The starting design is a 117-residue nanobody modelled against a FeoA-like domain-containing protein from Erysipelotrichaceae.

Target sequence: MPLTLADVGKAYTIVRITGKDEVRTHLRNLGFVENGIVSIVSSINGNLIVEVKDCRMAMNESLARRIMV

Starting nanobody: QVQLVESGGGLVQPGGSLRLSCAASRSLSGIVWVGWYRQAPGKERESVASHLTGLPPEYADSVKGRFTISRDNAKNTVYLQMNSLKPEDTAVYYCTTLDDDDDDLSWGQGTQVTVSS

This is the structural model for those sequences.
Amino acid sequence: MPLTLADVGKAYTIVRITGKDEVRTHLRNLGFVENGIVSIVSSINGNLIVEVKDCRMAMNESLARRIMV
Amino acid sequence: QVQLVESGGGLVQPGGSLRLSCAASRSLSGIVWVGWYRQAPGKERESVASHLTGLPPEYADSVKGRFTISRDNAKNTVYLQMNSLKPEDTAVYYCTTLDDDDDDLSWGQGTQVTVSS
Repeated sequence: MPLTLADVGKAYTIVRITGKDEVRTHLRNLGFVENGIVSIVSSINGNLIVEVKDCRMAMNESLARRIMV
Repeated sequence: QVQLVESGGGLVQPGGSLRLSCAASRSLSGIVWVGWYRQAPGKERESVASHLTGLPPEYADSVKGRFTISRDNAKNTVYLQMNSLKPEDTAVYYCTTLDDDDDDLSWGQGTQVTVSS
């Protein structure tokens, strides 16, 4: 499922990064990779704080939707 | 913007079968993920079945062995075959899709399934 449909506060394994080449490369450079662990720290009005590799970062729903768990 | 229209819902007796259809407004070839979700009155929407292209389908534990997700690319249609239906399967069923090129999820309007004697 896209990460935007996942439960807040649960850890998920990334199974795929989707989208155009530029978006996929950008997400991989940020640390979002297949078999990596991701969680949603908070989700407010389409603005997500996500955690990967012990780093928290902000992203919008459009970008988060590319992370399949 | 893919438009999705669900159909095939209705009233069925316990133990019966239904096949839900989700017709897409354009080719499924660009669709990387499809999902069936359901919502019963007073409950939160829940995942029923999903398929990420290139991987096996996934099912909720409550429907494993009874429900099957499939698709027909020639008809641009996703299906949910529902067998051995139970009263707890009563809900509005929604299909959803994610495209590689689209920025948003597409959702259908839903089709009602009622399992009752």

The binder's Trp33, Tyr37, Leu105 and Trp107 gather around target Leu5. In CDR2, Leu52 and Thr53 meet target Arg16, while an aspartate-rich CDR3 reaches Gly19 in a target loop and Arg65 and Arg66 in a helix. Numbering is sequential along each chain; substituted residues always belong to the binder, and the partners they touch to the target. All structures and binding effects here are computed, not measured in a laboratory.

Problem: Binder Leu55 grazes target Val15 and Arg16, Leu98 rests on Pro2 and Arg65, and the Asp103 backbone hydrogen-bonds to Arg65. Leu55Arg + Leu98Phe + Asp103Asn would impair recognition of the target. True?

Solution: Not true; recognition is predicted to improve, and all three substitutions carry forward. Arg55 settles on Val15, Phe98 adds Met68, and Asn103 hydrogen-bonds to Ser62 and Arg65 while leaning on Arg66. Fuller packing and new hydrogen bonds may outweigh two lost CDR3 backbone bonds to Arg66, though no substitution can be credited alone.

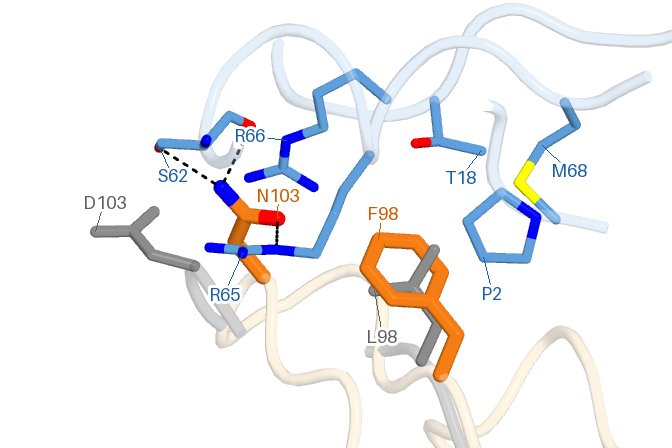
Leu98Phe + Asp103Asn near Pro2, Ser62, Arg65, Arg66 and Met68, with old side chains gray, new ones orange and target residues blue. Throughout, dashed lines are the polar contacts of just the one model drawn; the discussion ignores those that don't recur across predictions.

Problem: Leu28 and Ser29 in CDR1 have no lasting contact with the target. What does Leu28Ile + Ser29Asp do to binding?

Solution: Nothing notable; predicted binding holds steady, probably because neither new residue engages the target either. The pair is not kept.

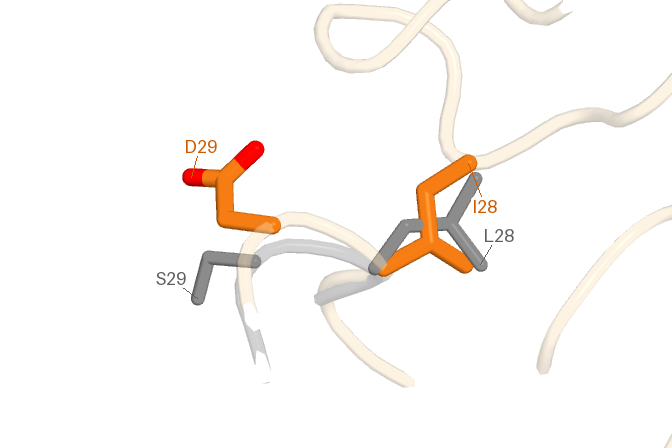
Leu28Ile + Ser29Asp, with no target residue close enough to draw.

Problem: Leu52 lies against target Arg16 and Met68, Thr53 hydrogen-bonds to Arg16, and Asn103 engages Ser62, Arg65 and Arg66. If the best design so far acquires Leu52Gln + Thr53Asp + Asn103Glu, which way does binding move?

Solution: Sharply downward, the prediction says. Gln52 shifts toward Val15, Asp53 disengages, and Glu103 forms a salt bridge with Arg66 but leaves Ser62. Complementary charge apparently cannot replace the hold on Arg16 and Ser62.

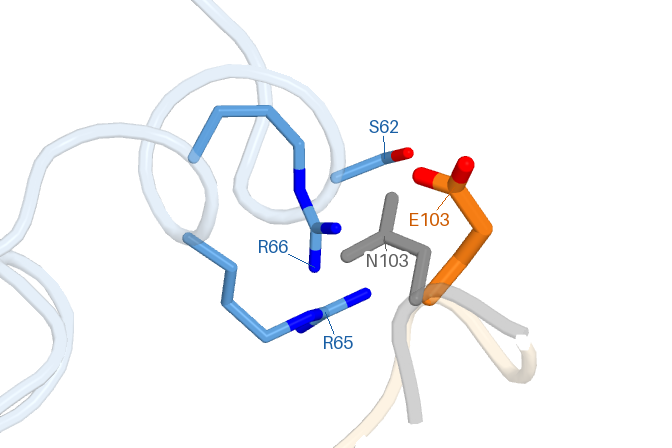
Asn103Glu beside target Ser62, Arg65 and Arg66.

Problem: Phe98 touches target Pro2, Arg65 and Met68, Asn103 bonds to Ser62 and Arg65, and Leu105 meets Leu5 and Arg65. Assume Phe98Trp + Asn103Glu + Leu105Ile is introduced. Is binding predicted to drop?

Solution: Yes, it is predicted to drop steeply. Trp98 adds Arg66 and Ile105 adds Pro2, but Glu103 loses Ser62 and binder Thr53 loses one bond to Arg16. Those hydrogen bonds may matter more than the extra packing.

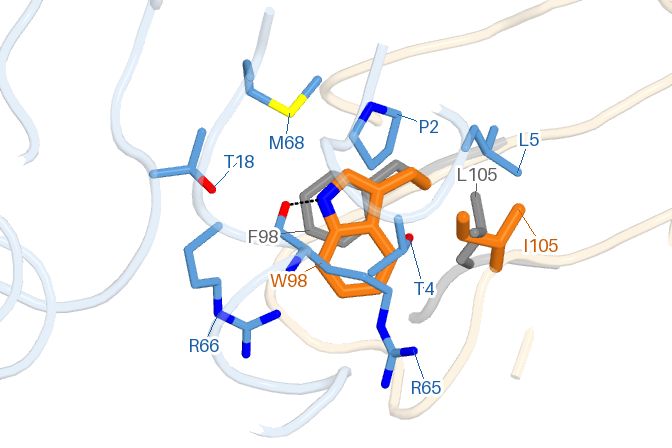
Phe98Trp + Leu105Ile among target Pro2, Leu5, Arg65, Arg66 and Met68.

Problem: In CDR2, Leu52 covers target Arg16 and Met68, and Arg55 covers Val15. Is Leu52Ser + Arg55Ser harmful or helpful to the complex?

Solution: Very harmful, as modelled. Neither serine keeps a stable contact, and binder Thr53 loses a bond to Arg16. Serine is probably too short to reach this loop surface.

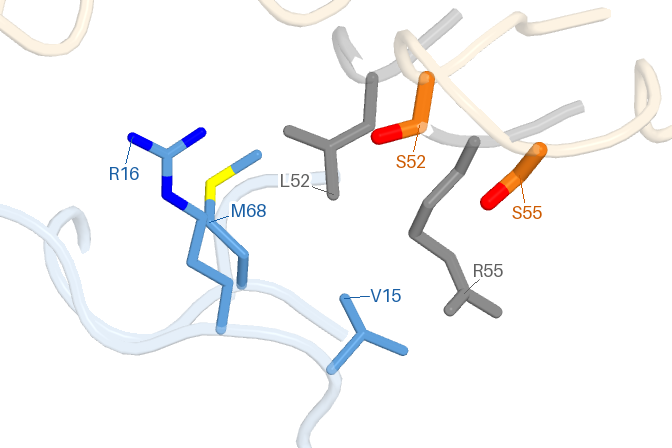
Leu52Ser + Arg55Ser opposite target Val15, Arg16 and Met68.

Problem: Trp33 in CDR1 spans target Met1, Pro2, Leu5 and Met68, while Asn103 bonds to Ser62 and Arg65. Does Trp33Phe + Asn103Phe reduce affinity?

Solution: Yes, it reduces predicted affinity. The smaller Phe33 keeps only Met1 and Pro2. Phe103, whose ring cannot make asparagine's hydrogen bonds, turns toward Thr18 and Gly19, and binder Asp100 loses Thr18 and Arg66. Either substitution could be responsible.

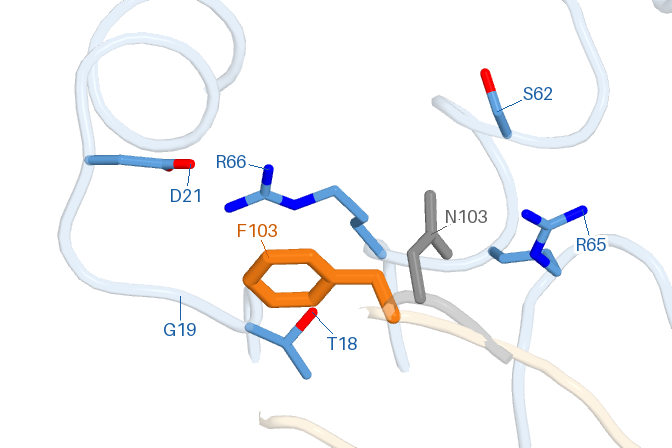
Asn103Phe with target Thr18, Gly19, Ser62, Arg65 and Arg66.

Problem: Neither Pro57 in CDR2 nor Asp102 in CDR3 holds onto the target. Pro57Lys + Asp102Tyr would impair recognition. True?

Solution: Not true; computed recognition improves, and both substitutions are kept. Neither new residue makes a lasting contact, although target Thr18 gains packing from binder Phe98 and loses a bond from Asp100. The contacts do not clearly explain the gain.

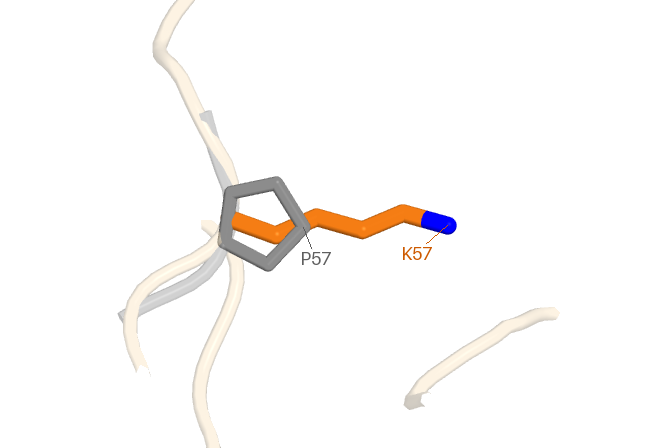
Pro57Lys, with no target residue near enough to show.

Problem: Leu52 sits on target Arg16 and Met68, and Leu105 on Leu5 and Arg65. What does Leu52Arg + Leu105Arg do to binding?

Solution: It greatly weakens predicted binding. No reliable bound arrangement emerges, so the new contacts are unknown. Putting positive charges beside two target arginines plausibly replaces hydrophobic packing with repulsion.

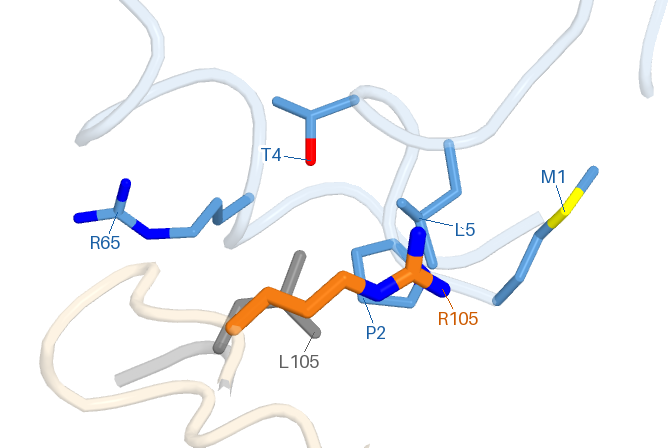
Leu105Arg laid onto the earlier design's pose, near target Pro2, Leu5 and Arg65.

Problem: Leu52 contacts target Arg16 and Met68, and Phe98 contacts Pro2, Thr18, Arg65 and Met68. Asp100 bonds to Gly19 and forms a salt bridge with Arg66. With Leu52Ile + Phe98Leu + Asp100Glu, which direction would binding move?

Solution: A long way downward, by prediction. Ile52 loses Arg16, Leu98 loses Thr18 and Arg65, and Glu100 moves its salt bridge to Arg16. With binder Asn103 also losing contacts, a looser grip on the target helix is a likely contributor.

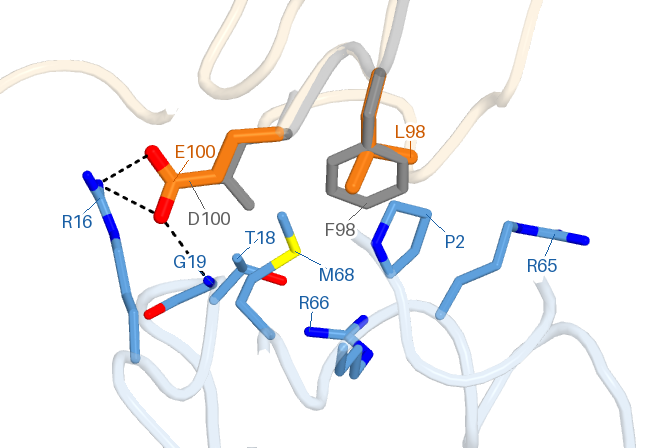
Phe98Leu + Asp100Glu near target Pro2, Arg16, Gly19, Arg66 and Met68.

Problem: Ile31 in CDR1 has no stable partner, and Gly54 in CDR2 just brushes target Arg16. Assume Ile31Val + Gly54Lys is introduced. Is binding predicted to drop?

Solution: No, it is predicted to rise, and this variant becomes the best design so far. Val31 stays unengaged, Lys54 only brushes Arg16, and binder Trp33 loses Met68, so the contacts leave the improvement unexplained.

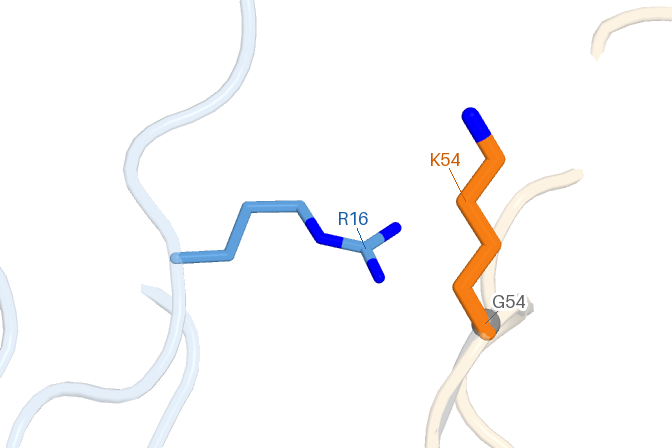
Gly54Lys beside target Arg16.

Problem: Val32 in CDR1 skims target Arg16, Thr18 and Met68, Asp100 links Gly19 and Arg66, and Asn103 holds Ser62, Arg65 and Arg66. Is Val32Leu + Asp100Gly + Asn103Trp harmful or helpful?

Solution: It is predicted to be very harmful. Leu32 packs more firmly, but Gly100 keeps only a backbone bond to Arg66 and Trp103 disengages. The polar losses in CDR3 probably dominate.

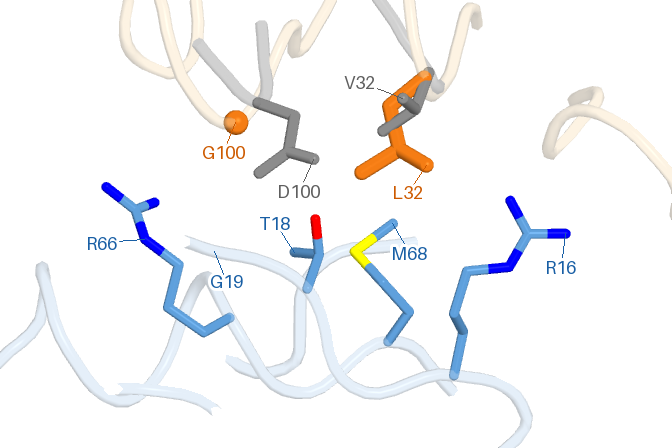
Val32Leu + Asp100Gly with target Arg16, Thr18, Gly19, Arg66 and Met68.

Problem: Leu52 and Phe98 share target Met68 and between them cover Pro2, Arg16, Thr18 and Arg65, while Asn103 bonds to Ser62. Does Leu52Val + Phe98Val + Asn103His reduce affinity?

Solution: Yes, computed affinity falls greatly. Val52 touches only Val15, Val98 only Pro2, and His103 leaves Ser62 for Thr18. Binder Thr53 loses both bonds to Arg16. The valines seem too small to fill the space around Met68.

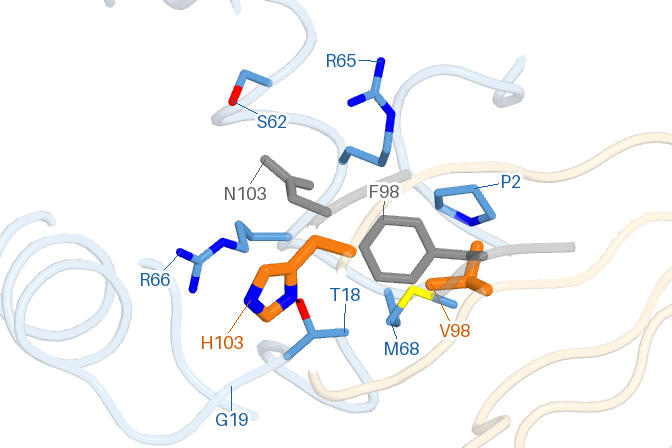
Phe98Val + Asn103His near target Pro2, Thr18, Ser62, Arg66 and Met68.

Problem: Thr53 bonds to target Arg16, Arg55 rests on Val15, and Phe98 sits among Pro2, Thr18, Arg65 and Met68. Thr53His + Arg55Phe + Phe98Asn would impair recognition. True?

Solution: True; recognition is expected to suffer badly. The nanobody cannot be placed with confidence. Removing threonine's hydroxyl and the ring at 98 may undermine two anchors at once.

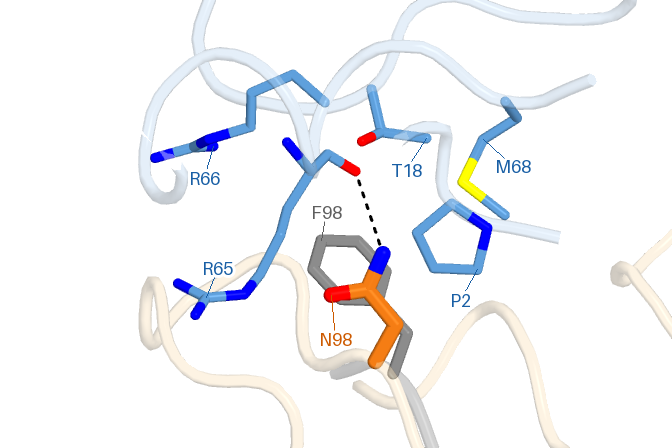
Phe98Asn with target Pro2, Thr18, Arg65, Arg66 and Met68.

Problem: Phe98 reaches target Pro2, Thr18, Arg65 and Met68, and Asn103 reaches Ser62, Arg65 and Arg66. What does Phe98Trp + Asn103Ser do to binding?

Solution: It greatly weakens modelled binding. Trp98 hydrogen-bonds to Thr18 but leaves Pro2, Ser103 bonds only to Arg66, and binder Asp100 loses that arginine. A larger ring and a shorter polar group together appear to unsettle CDR3.

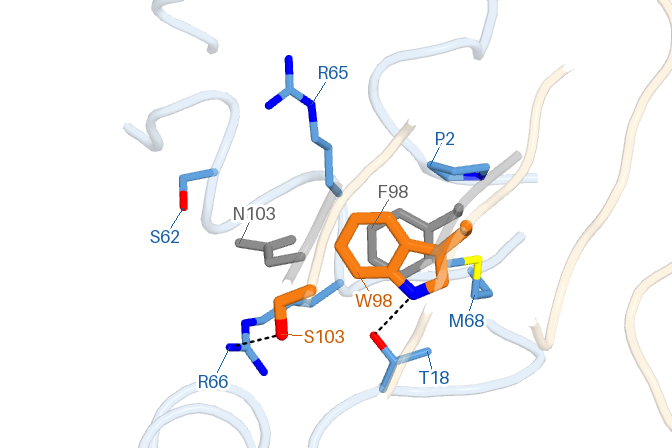
Phe98Trp + Asn103Ser among target Pro2, Thr18, Ser62, Arg65 and Arg66.

Problem: Leu52 leans on target Arg16 and Met68, Phe98 on Pro2, Thr18, Arg65 and Met68, and Asp100 bonds to Gly19 and Arg66. Where would Leu52Phe + Phe98Val + Asp100Glu take binding?

Solution: Far downward, as computed. Phe52 trades Arg16 for Val15, binder Thr53 releases Arg16, and Val98 keeps only Pro2 and Met68. Glu100 pairs with Arg16 instead of Arg66, which seemingly does not repay those losses.

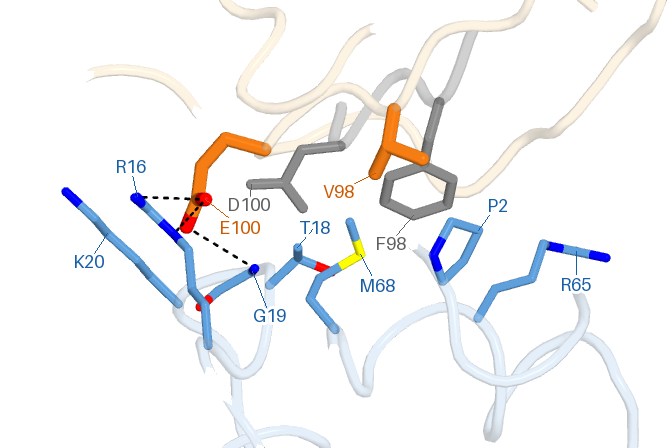
Phe98Val + Asp100Glu near target Pro2, Arg16, Gly19, Arg65 and Met68.

Problem: Asp100 joins target Gly19 and Arg66, and Leu105 touches Leu5. Assume Asp100Glu + Leu105Tyr is introduced. Is binding predicted to drop?

Solution: Yes, a drop is predicted. Tyr105 adds packing on Pro2 and Arg65 and a hydrogen bond to Thr4. Glu100 keeps its hydrogen bonds but loses the Arg66 salt bridge, suggesting that side-chain length matters here as well as charge.

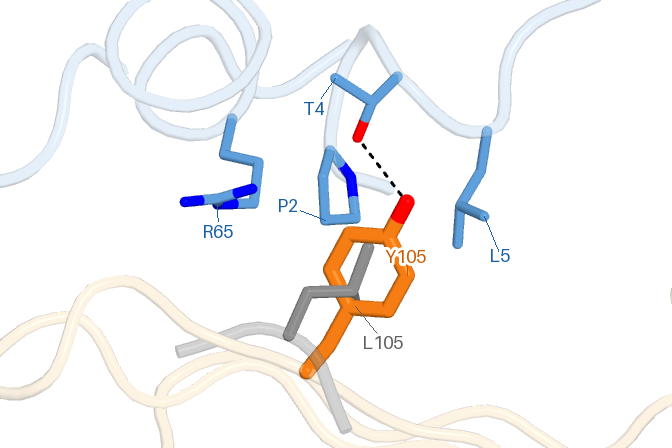
Leu105Tyr beside target Pro2, Thr4, Leu5 and Arg65.

Problem: Val32 lightly meets target Arg16, Thr18 and Met68, while Leu52 presses on Arg16 and Met68. Is Val32Ile + Leu52Ala harmful or helpful?

Solution: Harmful, in the prediction. Ile32 packs against Thr18, which binder Phe98 gives up, and Ala52 scarcely reaches Arg16. A methyl group probably cannot replace leucine's nonpolar surface.

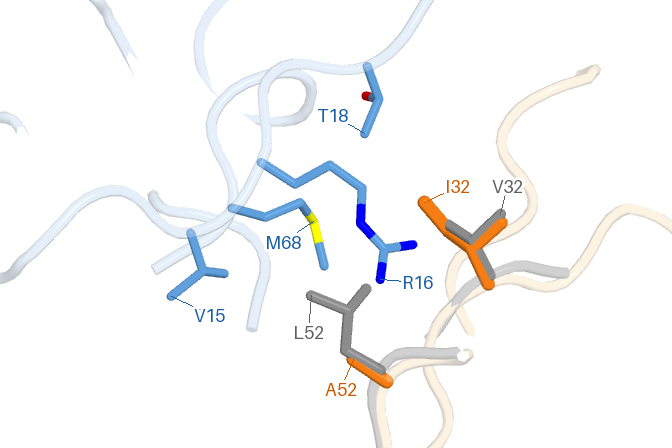
Val32Ile + Leu52Ala with target Val15, Arg16, Thr18 and Met68.

Problem: Asp100 holds target Gly19 and Arg66, and Asn103 holds Ser62, Arg65 and Arg66. Does Asp100Trp + Asn103Ser reduce affinity?

Solution: Yes, expected affinity falls sharply. Trp100 spreads over Arg16, Thr18 and Arg24 but cannot form a salt bridge. Ser103 still bonds to Ser62, yet loses that residue's backbone and the packing on Arg66. Broader contact seems a poor exchange for these specific interactions.

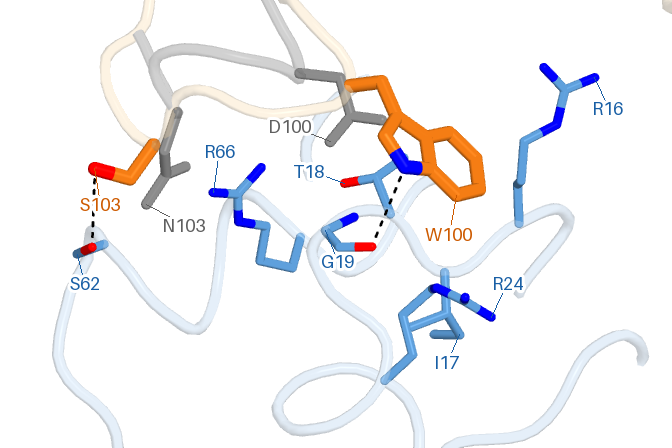
Asp100Trp + Asn103Ser near target Arg16, Thr18, Arg24, Ser62 and Arg66.

Problem: Val32 grazes target Arg16, Thr18 and Met68, Arg55 meets Val15, and Phe98 covers Pro2, Thr18, Arg65 and Met68. Val32Phe + Arg55Ile + Phe98Thr would impair recognition. True?

Solution: True; predicted recognition is severely impaired, with no trustworthy bound structure to inspect. Losing the ring at 98 is a plausible cause, though crowding at 32 or the change at 55 could contribute.

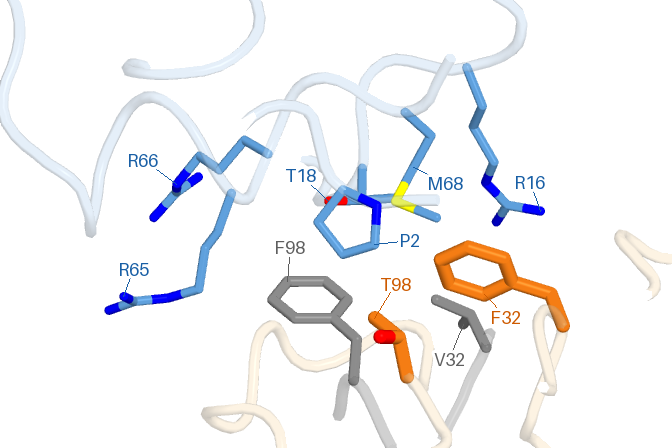
Val32Phe + Phe98Thr with target Pro2, Arg16, Thr18, Arg65 and Met68.

The best design overall carries Ile31Val + Gly54Lys + Leu55Arg + Pro57Lys + Leu98Phe + Asp102Tyr + Asp103Asn. It is predicted to bind far better than the starting design, with a confidently modelled interface.

Final sequence: QVQLVESGGGLVQPGGSLRLSCAASRSLSGVVWVGWYRQAPGKERESVASHLTKRPKEYADSVKGRFTISRDNAKNTVYLQMNSLKPEDTAVYYCTTFDDDYNDLSWGQGTQVTVSS

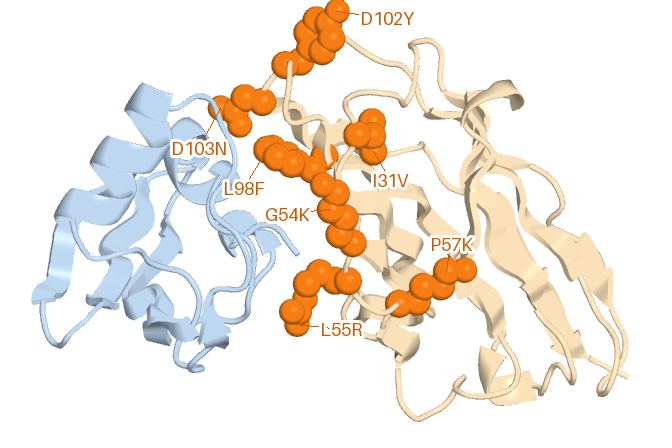
The whole final complex, with the target pale blue, the binder pale orange and side chains that differ from the start as orange spheres.

For this target, the predictions favor well-fitted nonpolar packing alongside precise polar contacts. Binder Trp33, Leu105 and Trp107 cover target Leu5, and Phe98 spans Pro2, Thr18, Arg65 and Met68. In CDR2, Leu52 packs against Arg16 and Met68, Thr53 hydrogen-bonds to Arg16, and the long Arg55 reaches Val15. In CDR3, the favored polar groups are a short acid at 100, for Gly19 and Arg66, and a neutral amide at 103, for Ser62.

Because substitutions come in groups, these preferences are inferences. The predictions argue against shrinking or enlarging Phe98, reshaping Leu52, replacing Asp100 or Asn103, and swapping the packing leucines for arginines. They favor keeping that core and leave room for change at peripheral binder positions such as 31, 54, 57 and 102.